A protein surface that mixes charged side chains, exposed backbone and small nonpolar patches poses an awkward chemical problem: a binder must cover the nonpolar groups without stranding polar ones away from water. The site considered here, on the tRNA-binding domain of the phenylalanine--tRNA ligase beta subunit from Chlamydia muridarum, is such a surface, built mostly from loops and strands.

The target sequence is: PDSLNTVVTGKVLSTSPHPDAERLSVAIVFDGKEERQIICGAPNCRAGIIVPVALPGAKIRNALGEVTTIKKSKIRGLESLGMCCGADELGFPHLQTGERGIFEFPENTPLGESAC

The starting design, a helical minibinder of 87 residues, is: MSSAEKARALRRLIVREAAAEGNEYVAEEMAREVRDAVVAGDLDEARAIVKEFIPDTSAFAELLEDAVRHPGLLRRSVDDFLRRRAQ

Modelled complex:
Amino acid sequence: PDSLNTVVTGKVLSTSPHPDAERLSVAIVFDGKEERQIICGAPNCRAGIIVPVALPGAKIRNALGEVTTIKKSKIRGLESLGMCCGADELGFPHLQTGERGIFEFPENTPLGESAC
Amino acid sequence: MSSAEKARALRRLIVREAAAEGNEYVAEEMAREVRDAVVAGDLDEARAIVKEFIPDTSAFAELLEDAVRHPGLLRRSVDDFLRRRAQ
């Protein structure tokens, strides 16, 4: 059922360059329960940060302001099993505090909990 | 639809489809790659790029053809989108 649309706190464990997309990174993200490969293009995507992770089925706002549903995908041939979100995509653009990028939670934020 | 409307529709379709498959930064990357291929006049490359990001490319066909015939229109629409994202 559609009721499982969650964005949870997750920790970026590692990043590496996407071999076929210069501005994208391959991130391994722990969502409190399992590690997931997520393709990310945000400038601040780096190991150690705690971020909102939209799991497949989650609803977020896109750059057109529309609500859309995150799917499992392949991006330039690599699987992406979720999305690391910025404040706009969560619907909280007022929390944008400087440079664009993924929203970063404080160190020690519990993982796998609702990020909304 | 005018060619200007088609160029805006192409940029919007990129954002909508890429957001459903990945995040907004993936949409920015796709938009840049398609813009560059269109500006180069390379329709085959533009088609290949779309296929690498989006599983169902049927909605792109006419829009890409028109964009290559009027490349400045897509360039302006994509550049405006990217400028707004940088704000």

All structures and binding effects described here are computed predictions, not measurements. Each variant makes one mutation in the running best, initially the starting design, and is compared with it. Only improvements are carried forward.

The first variant changes arginine 85 to aspartate in binder helix 5. The arginine hydrogen bonds through its backbone to target Arg100, while their positive charges lie close together. Predicted affinity after the mutation is essentially unchanged. Asp85 forms a salt bridge with target Arg100, as does binder Glu24, but binder Arg84 now sits near that arginine. The repulsion may simply have moved.

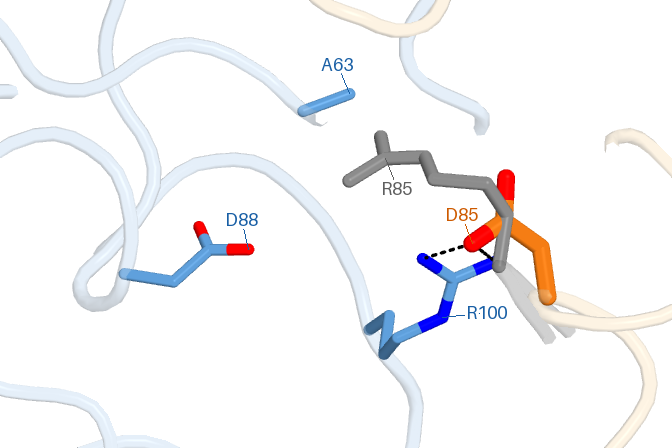
Arginine 85 to aspartate, with the old side chain in gray, the new one in orange, and target Ala63, Asp88 and Arg100 in blue. In every panel, a dashed line is a polar contact in that particular model; the discussion ignores those that don't recur across predictions.

Glutamate 29 to glutamine, in helix 2, alters a residue that lies against target Arg23 and Leu24 and pairs with the arginine's charge. Introduced into this binder, the mutation is predicted to be neutral. Gln29 retains only the Leu24 contact, and a backbone hydrogen bond between binder Ala20 and target Lys71 disappears. The salt bridge may barely repay the cost of desolvating its charges.

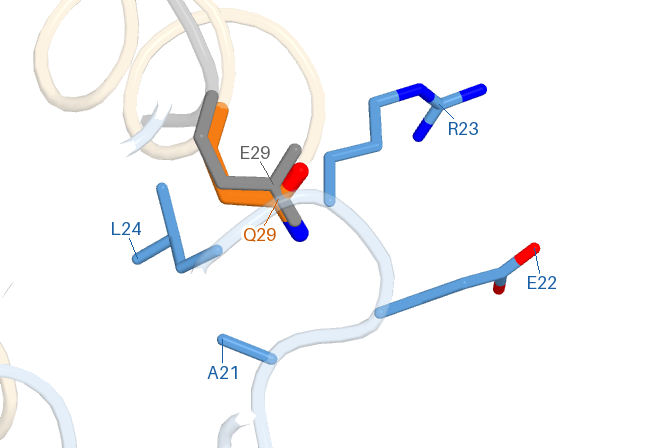
Glutamate 29 to glutamine, beside target Glu22, Arg23 and Leu24.

In helix 1, glutamate 21 to glutamine replaces a residue that rests on target Ser73 and hydrogen bonds to it through the backbone. Per the model, recognition probably remains intact. Gln21 preserves both interactions, and binder Asn23 gains a hydrogen bond to the backbone of target Cys84. The serine contact presumably needs no charge.

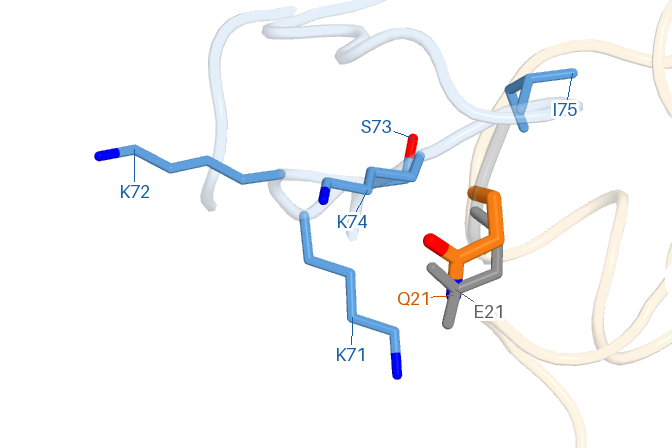
Glutamate 21 to glutamine, with target Lys71, Ser73 and Ile75.

Glutamate 52 to glycine falls in helix 3, where the glutamate lies against target Arg76 and their backbones share a hydrogen bond. Should the binder carry this mutation, its affinity is expected to rise, and the variant becomes the running best. Gly52 gives up the packing but keeps the hydrogen bond. The main chain seems to be the useful part, and may settle more easily without the acidic side chain.

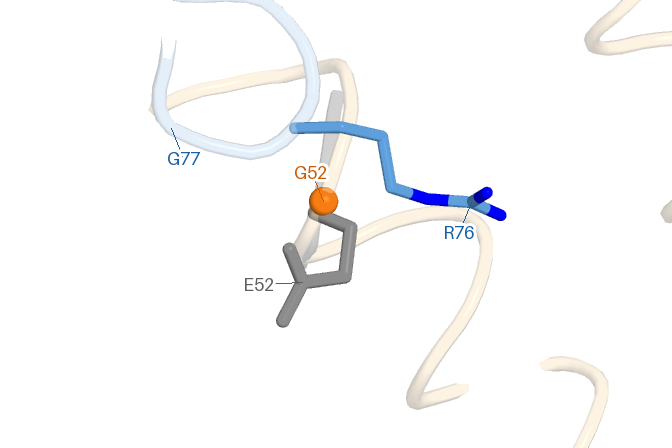
Glutamate 52 to glycine, next to target Arg76 and Gly77.

With Gly52 in place, the next variant changes glutamate 24 to asparagine in helix 2. The glutamate contacts target Asn62, Ala63 and the like-charged Glu89, and hydrogen bonds to the backbone of Ala63. Under this mutation, modelled binding is better, so Asn24 joins the running best. It keeps those contacts and adds hydrogen bonds to target Glu89 from both backbone and side chain. The likely reason is that a neutral amide can donate a hydrogen bond to a carboxylate that the glutamate repelled.

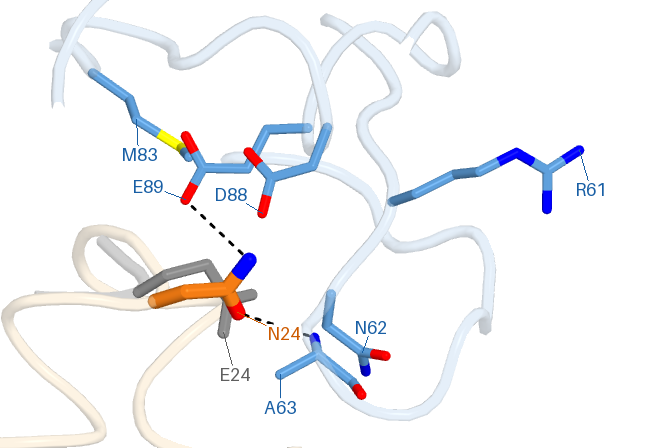
Glutamate 24 to asparagine, among target Asn62, Ala63 and Glu89.

Phenylalanine 53 to valine, in helix 3, replaces a ring that sits against target Leu24, Ile75 and Arg76. Computed affinity after the mutation is greatly reduced. Val53 only grazes target Lys74. Binder Gly52 loses its backbone hydrogen bond and helix 1 loses some packing, although binder Val26 and Ile49 find new contacts. Valine is probably too short to span the nonpolar patch, so the binder shifts.

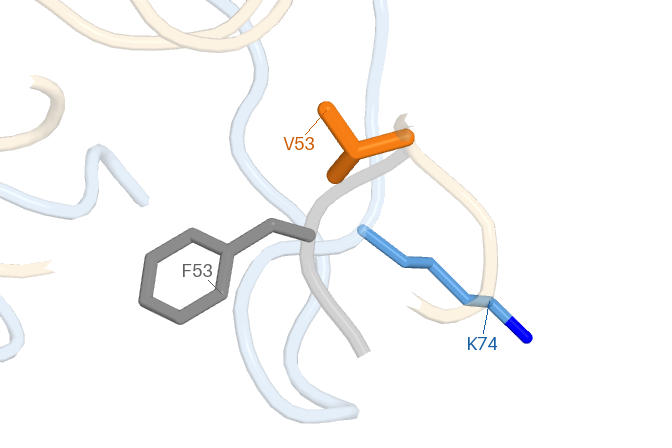
Phenylalanine 53 to valine near target Lys74, with the old binder superimposed on the new pose.

Asparagine 23 to phenylalanine lies in the loop between helices 1 and 2. The asparagine touches target Met83 and hydrogen bonds to the backbone of target Cys84. In this binder, the mutation is a predicted setback. Phe23 still meets the methionine but cannot make the side-chain hydrogen bond, and binder Ala20 and Asn24 lose their backbone bonds to target Lys71 and Glu89, respectively. The ring may crowd this turn.

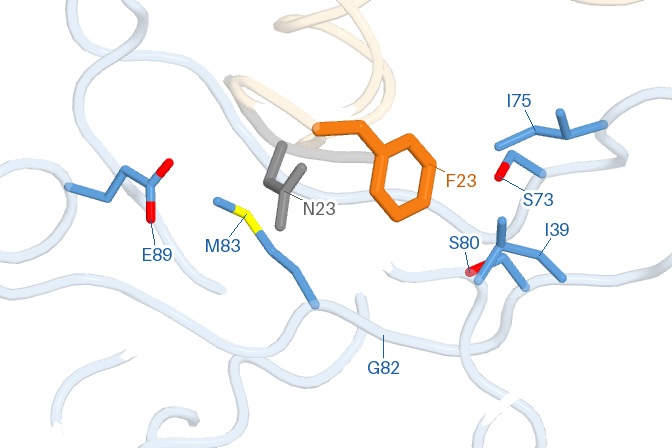
Asparagine 23 to phenylalanine, with target Ile39, Ile75, Met83 and Glu89.

Alanine 86 to arginine changes a helix 5 residue that only brushes target Arg100. According to the model, recognition is probably preserved. Arg86 makes equally marginal contact, and the bond between binder Ala20 and target Lys71 is lost. At the edge of the interface, the added charge can presumably stay in water.

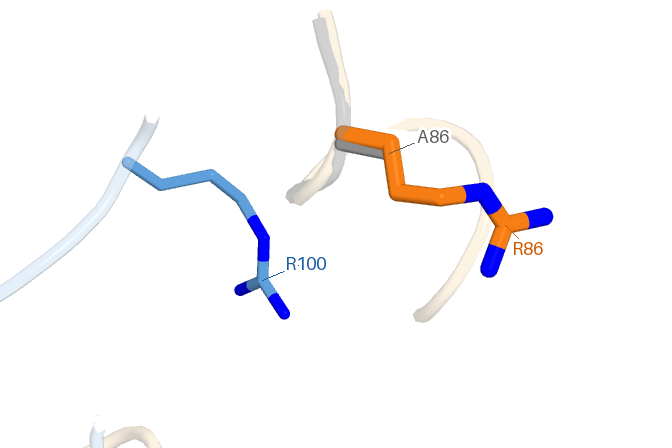
Alanine 86 to arginine, near target Arg100.

Tyrosine 25 to arginine, in helix 2, exchanges a residue that covers target Gly41, Ala42, Pro43, Arg100 and Gly101 and hydrogen bonds to the backbone of Gly101. With arginine here, affinity is expected to fall. Arg25 makes salt bridges to target Asp88 and Glu89 and bonds to the target backbone, but no longer lies against Pro43 or Gly101. Binder Glu28 also loses its salt bridge to target Arg100. A flat ring apparently suits these loops better than a flexible, charged chain.

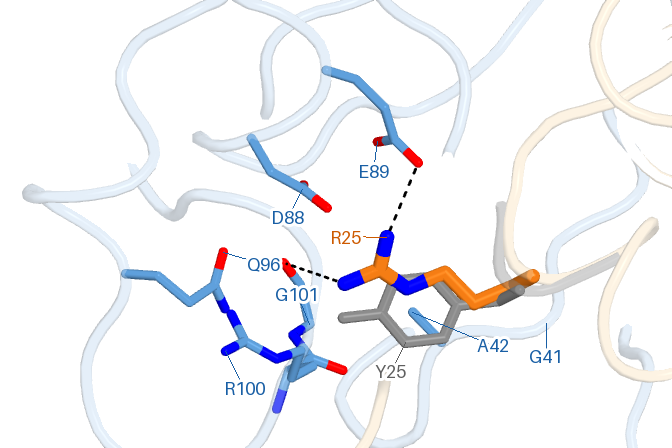
Tyrosine 25 to arginine, among target Gly41, Ala42, Asp88, Glu89 and Arg100.

Glycine 22 to glutamine adds a side chain to the loop after helix 1, where the glycine lightly touches target Ile70, Ile75 and Met83. Under this mutation, predicted binding is worse. Gln22 settles against target Ile75, and binder Asn24 gains a hydrogen bond to the backbone of target Arg61. These gains do not explain the result; perhaps the turn needs backbone angles that glycine adopts most easily.

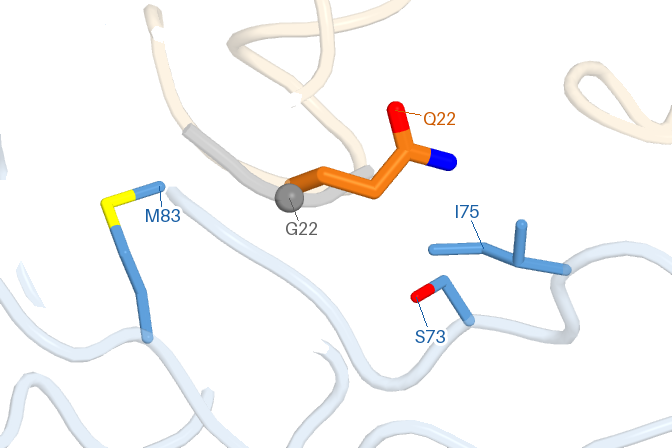
Glycine 22 to glutamine, beside target Ser73, Ile75 and Met83.

Glycine 52 to aspartate revisits the helix 3 residue whose backbone pairs with that of target Arg76. Modelled affinity after the mutation is reduced. Asp52 loses that pairing, instead touching target Lys74 and bonding to the backbone of target Gly77. Among other rearrangements, binder Phe53 leaves target Ile75. Despite the positive charges nearby, an acidic side chain seems to fit poorly here.

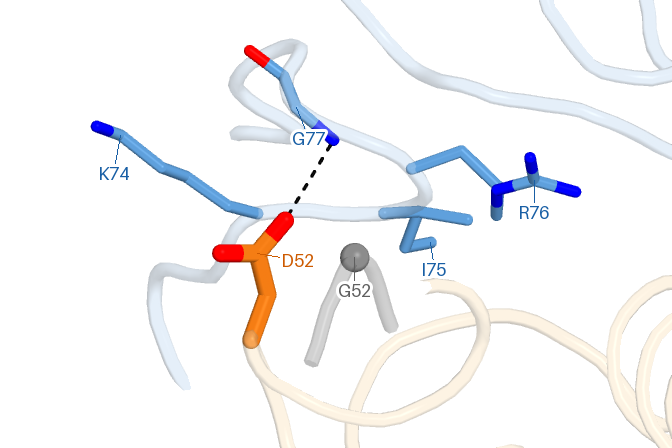
Glycine 52 to aspartate with target Lys74, Ile75, Arg76 and Gly77, the old binder superimposed on the new pose.

Glycine 52 to alanine starts from the same backbone pairing with target Arg76. Introduced into the running best, it is computed to be neutral, so glycine stays. Ala52 preserves the hydrogen bond and rests against the arginine, while binder Val26 reaches target Ile75. Taken together, the variants at this position suggest a preference for a small, uncharged residue, with no strict need for glycine's flexibility.

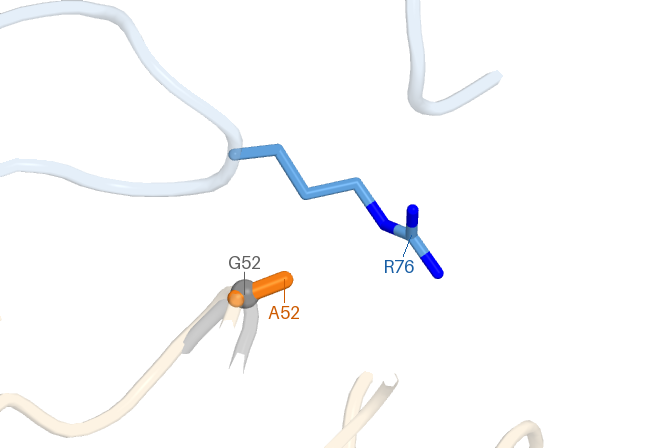
Glycine 52 to alanine, next to target Arg76.

Glycine 22 to isoleucine returns to the loop residue that skims target Ile70, Ile75 and Met83. Per the model, this mutation probably impairs recognition severely. Ile22 finds no stable contact. Binder Val26 gains packing, but in helix 1, Arg12, Val15 and Ala20 lose interactions with target Leu64, Ala63 and Lys71, respectively. Branching at the beta carbon restricts the backbone more than glutamine does, which could explain the larger penalty.

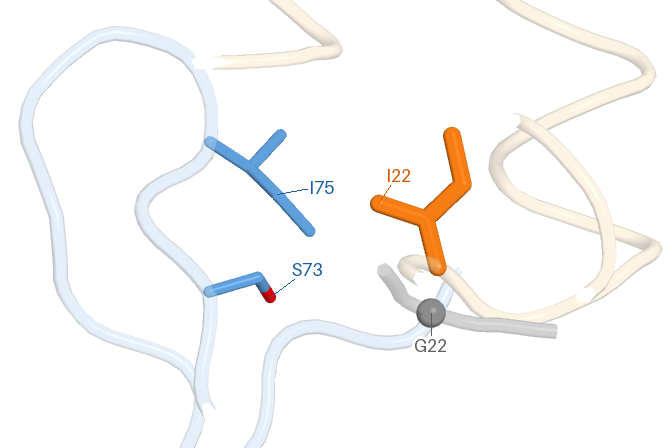
Glycine 22 to isoleucine, with target Ser73 and Ile75.

Asparagine 23 to glycine removes the loop side chain that contacts target Met83 and bonds to the backbone of target Cys84. Should the binder carry it, predicted affinity rises sharply, and this variant becomes the running best. Gly23 only grazes target Met83 and Glu89. Binder Val26 gains contact with target Ile75, while binder Ala20 loses its bond to target Lys71. Contacts alone hardly explain so large a gain. The order of glycine, asparagine and phenylalanine here suggests that less bulk relieves crowding or strain in the turn.

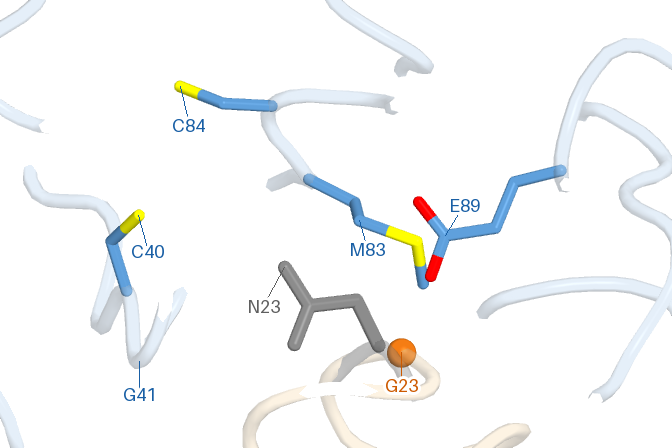
Asparagine 23 to glycine, among target Met83, Cys84 and Glu89.

In the design now carrying Gly23, Asn24 and Gly52, arginine 32 to methionine alters a helix 2 residue that lies against the like-charged target Arg23. Under this mutation, computed binding is essentially unaffected. Met32 keeps the packing without the charge, suggesting that the repulsion is mild, perhaps because water screens it.

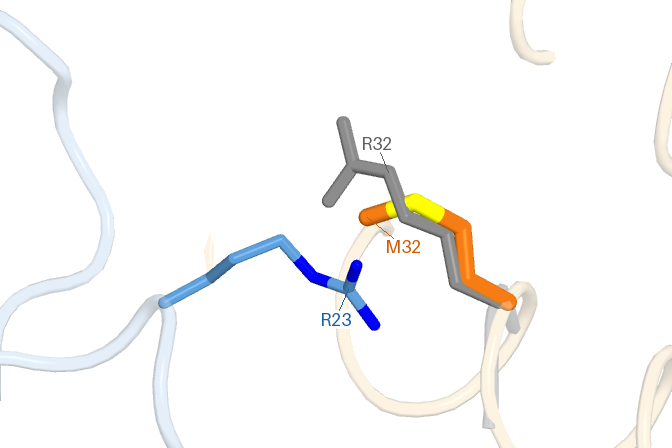
Arginine 32 to methionine, beside target Arg23.

Alanine 86 to methionine lengthens the helix 5 side chain that scarcely reaches target Arg100. Predicted affinity afterward is about the same. Met86 does lie against the arginine, but such a peripheral contact may only offset the cost of ordering a flexible side chain.

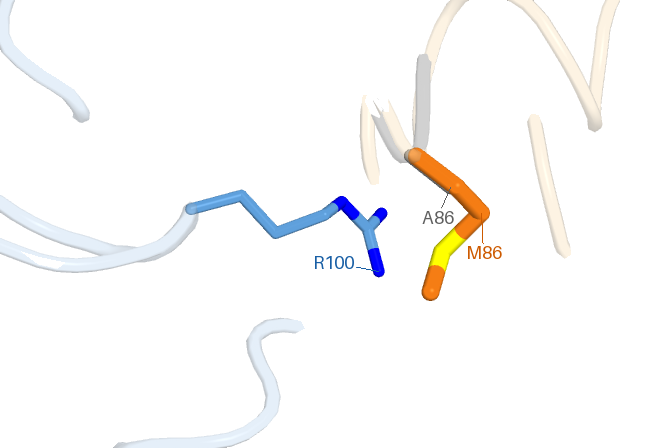
Alanine 86 to methionine, with target Arg100.

Alanine 20 to glutamine, in helix 1, replaces a residue in glancing contact with the target from Thr68 through Lys71. In this binder, the mutation is modelled as neutral for binding. Gln20 hydrogen bonds to target Thr68 and leans on Lys71. The new bond probably replaces similar bonds to water, leaving little net benefit.

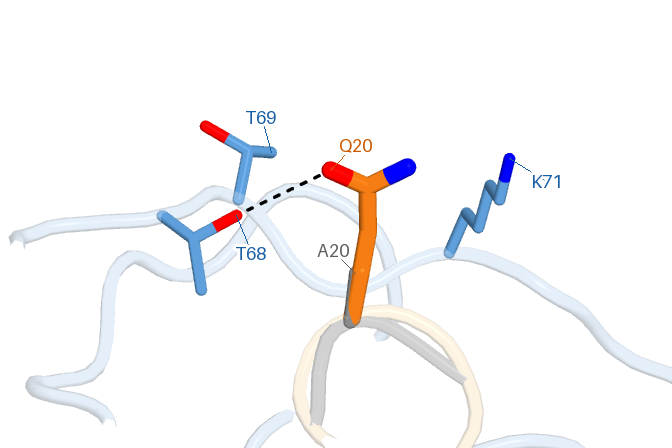
Alanine 20 to glutamine, along target Thr68, Thr69 and Lys71.

Valine 15 to leucine changes a helix 1 residue nestled against target Ala63 and Leu64. By the model's account, recognition probably stays intact. Leu15 keeps only the Leu64 contact, and binder Asn24 loses its side-chain hydrogen bond to target Glu89. Either aliphatic residue appears adequate to cover the target's leucine.

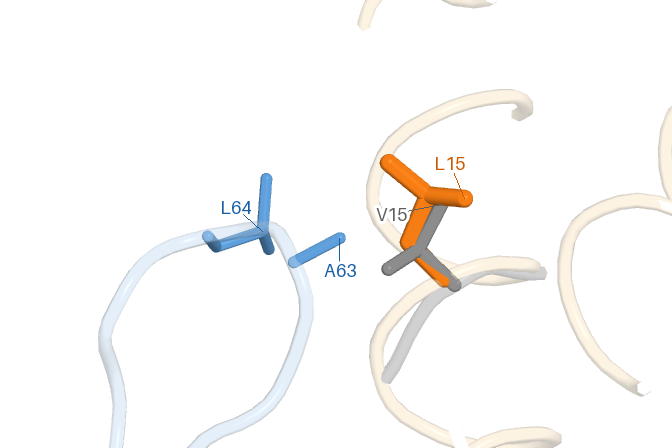
Valine 15 to leucine, next to target Ala63 and Leu64.

Alanine 19 to serine adds a hydroxyl to a helix 1 residue that rests on target Asn62. With serine here, affinity is expected to hold steady. Ser19 trades the packing for a hydrogen bond to the same asparagine, apparently an even exchange.

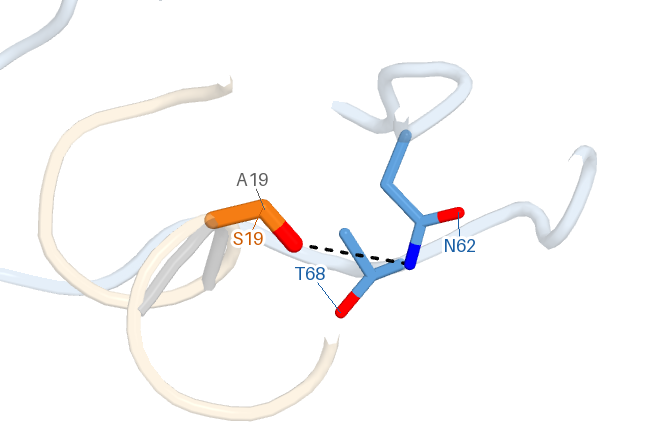
Alanine 19 to serine, near target Asn62 and Thr68.

The best design overall combines glutamate 52 to glycine, glutamate 24 to asparagine and asparagine 23 to glycine. It is predicted to bind far better than the starting design, and its interface is modelled with confidence.

Its sequence is: MSSAEKARALRRLIVREAAAEGGNYVAEEMAREVRDAVVAGDLDEARAIVKGFIPDTSAFAELLEDAVRHPGLLRRSVDDFLRRRAQ

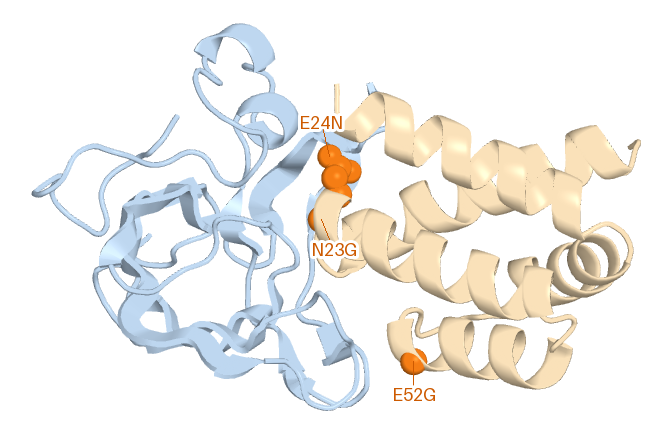
The whole final complex, with the target in pale blue, the binder in pale orange and the side chains that differ from the start as orange spheres.

Against this target, the predictions favor aromatic anchors with small residues close by. Binder Phe53 spans target Leu24, Ile75 and Arg76, while binder Tyr25 covers the target loops around Pro43 and Gly101. The binder's turn does best with glycine at both 22 and 23, followed by a neutral hydrogen-bond donor at 24, facing target Glu89. Position 52 suits glycine or alanine, which keep the backbone paired with target Arg76.

Around this core, helix 1 covers target Leu64, with valine or leucine serving at binder position 15. The mutations tried at binder positions 19, 20, 21, 29, 32, 85 and 86 barely alter predicted binding, even when they add a hydrogen bond or salt bridge. What the predictions disfavor is trading the aromatic anchors for a short or charged side chain, placing an acid at 24 or 52, and adding bulk to the turn at 22 and 23.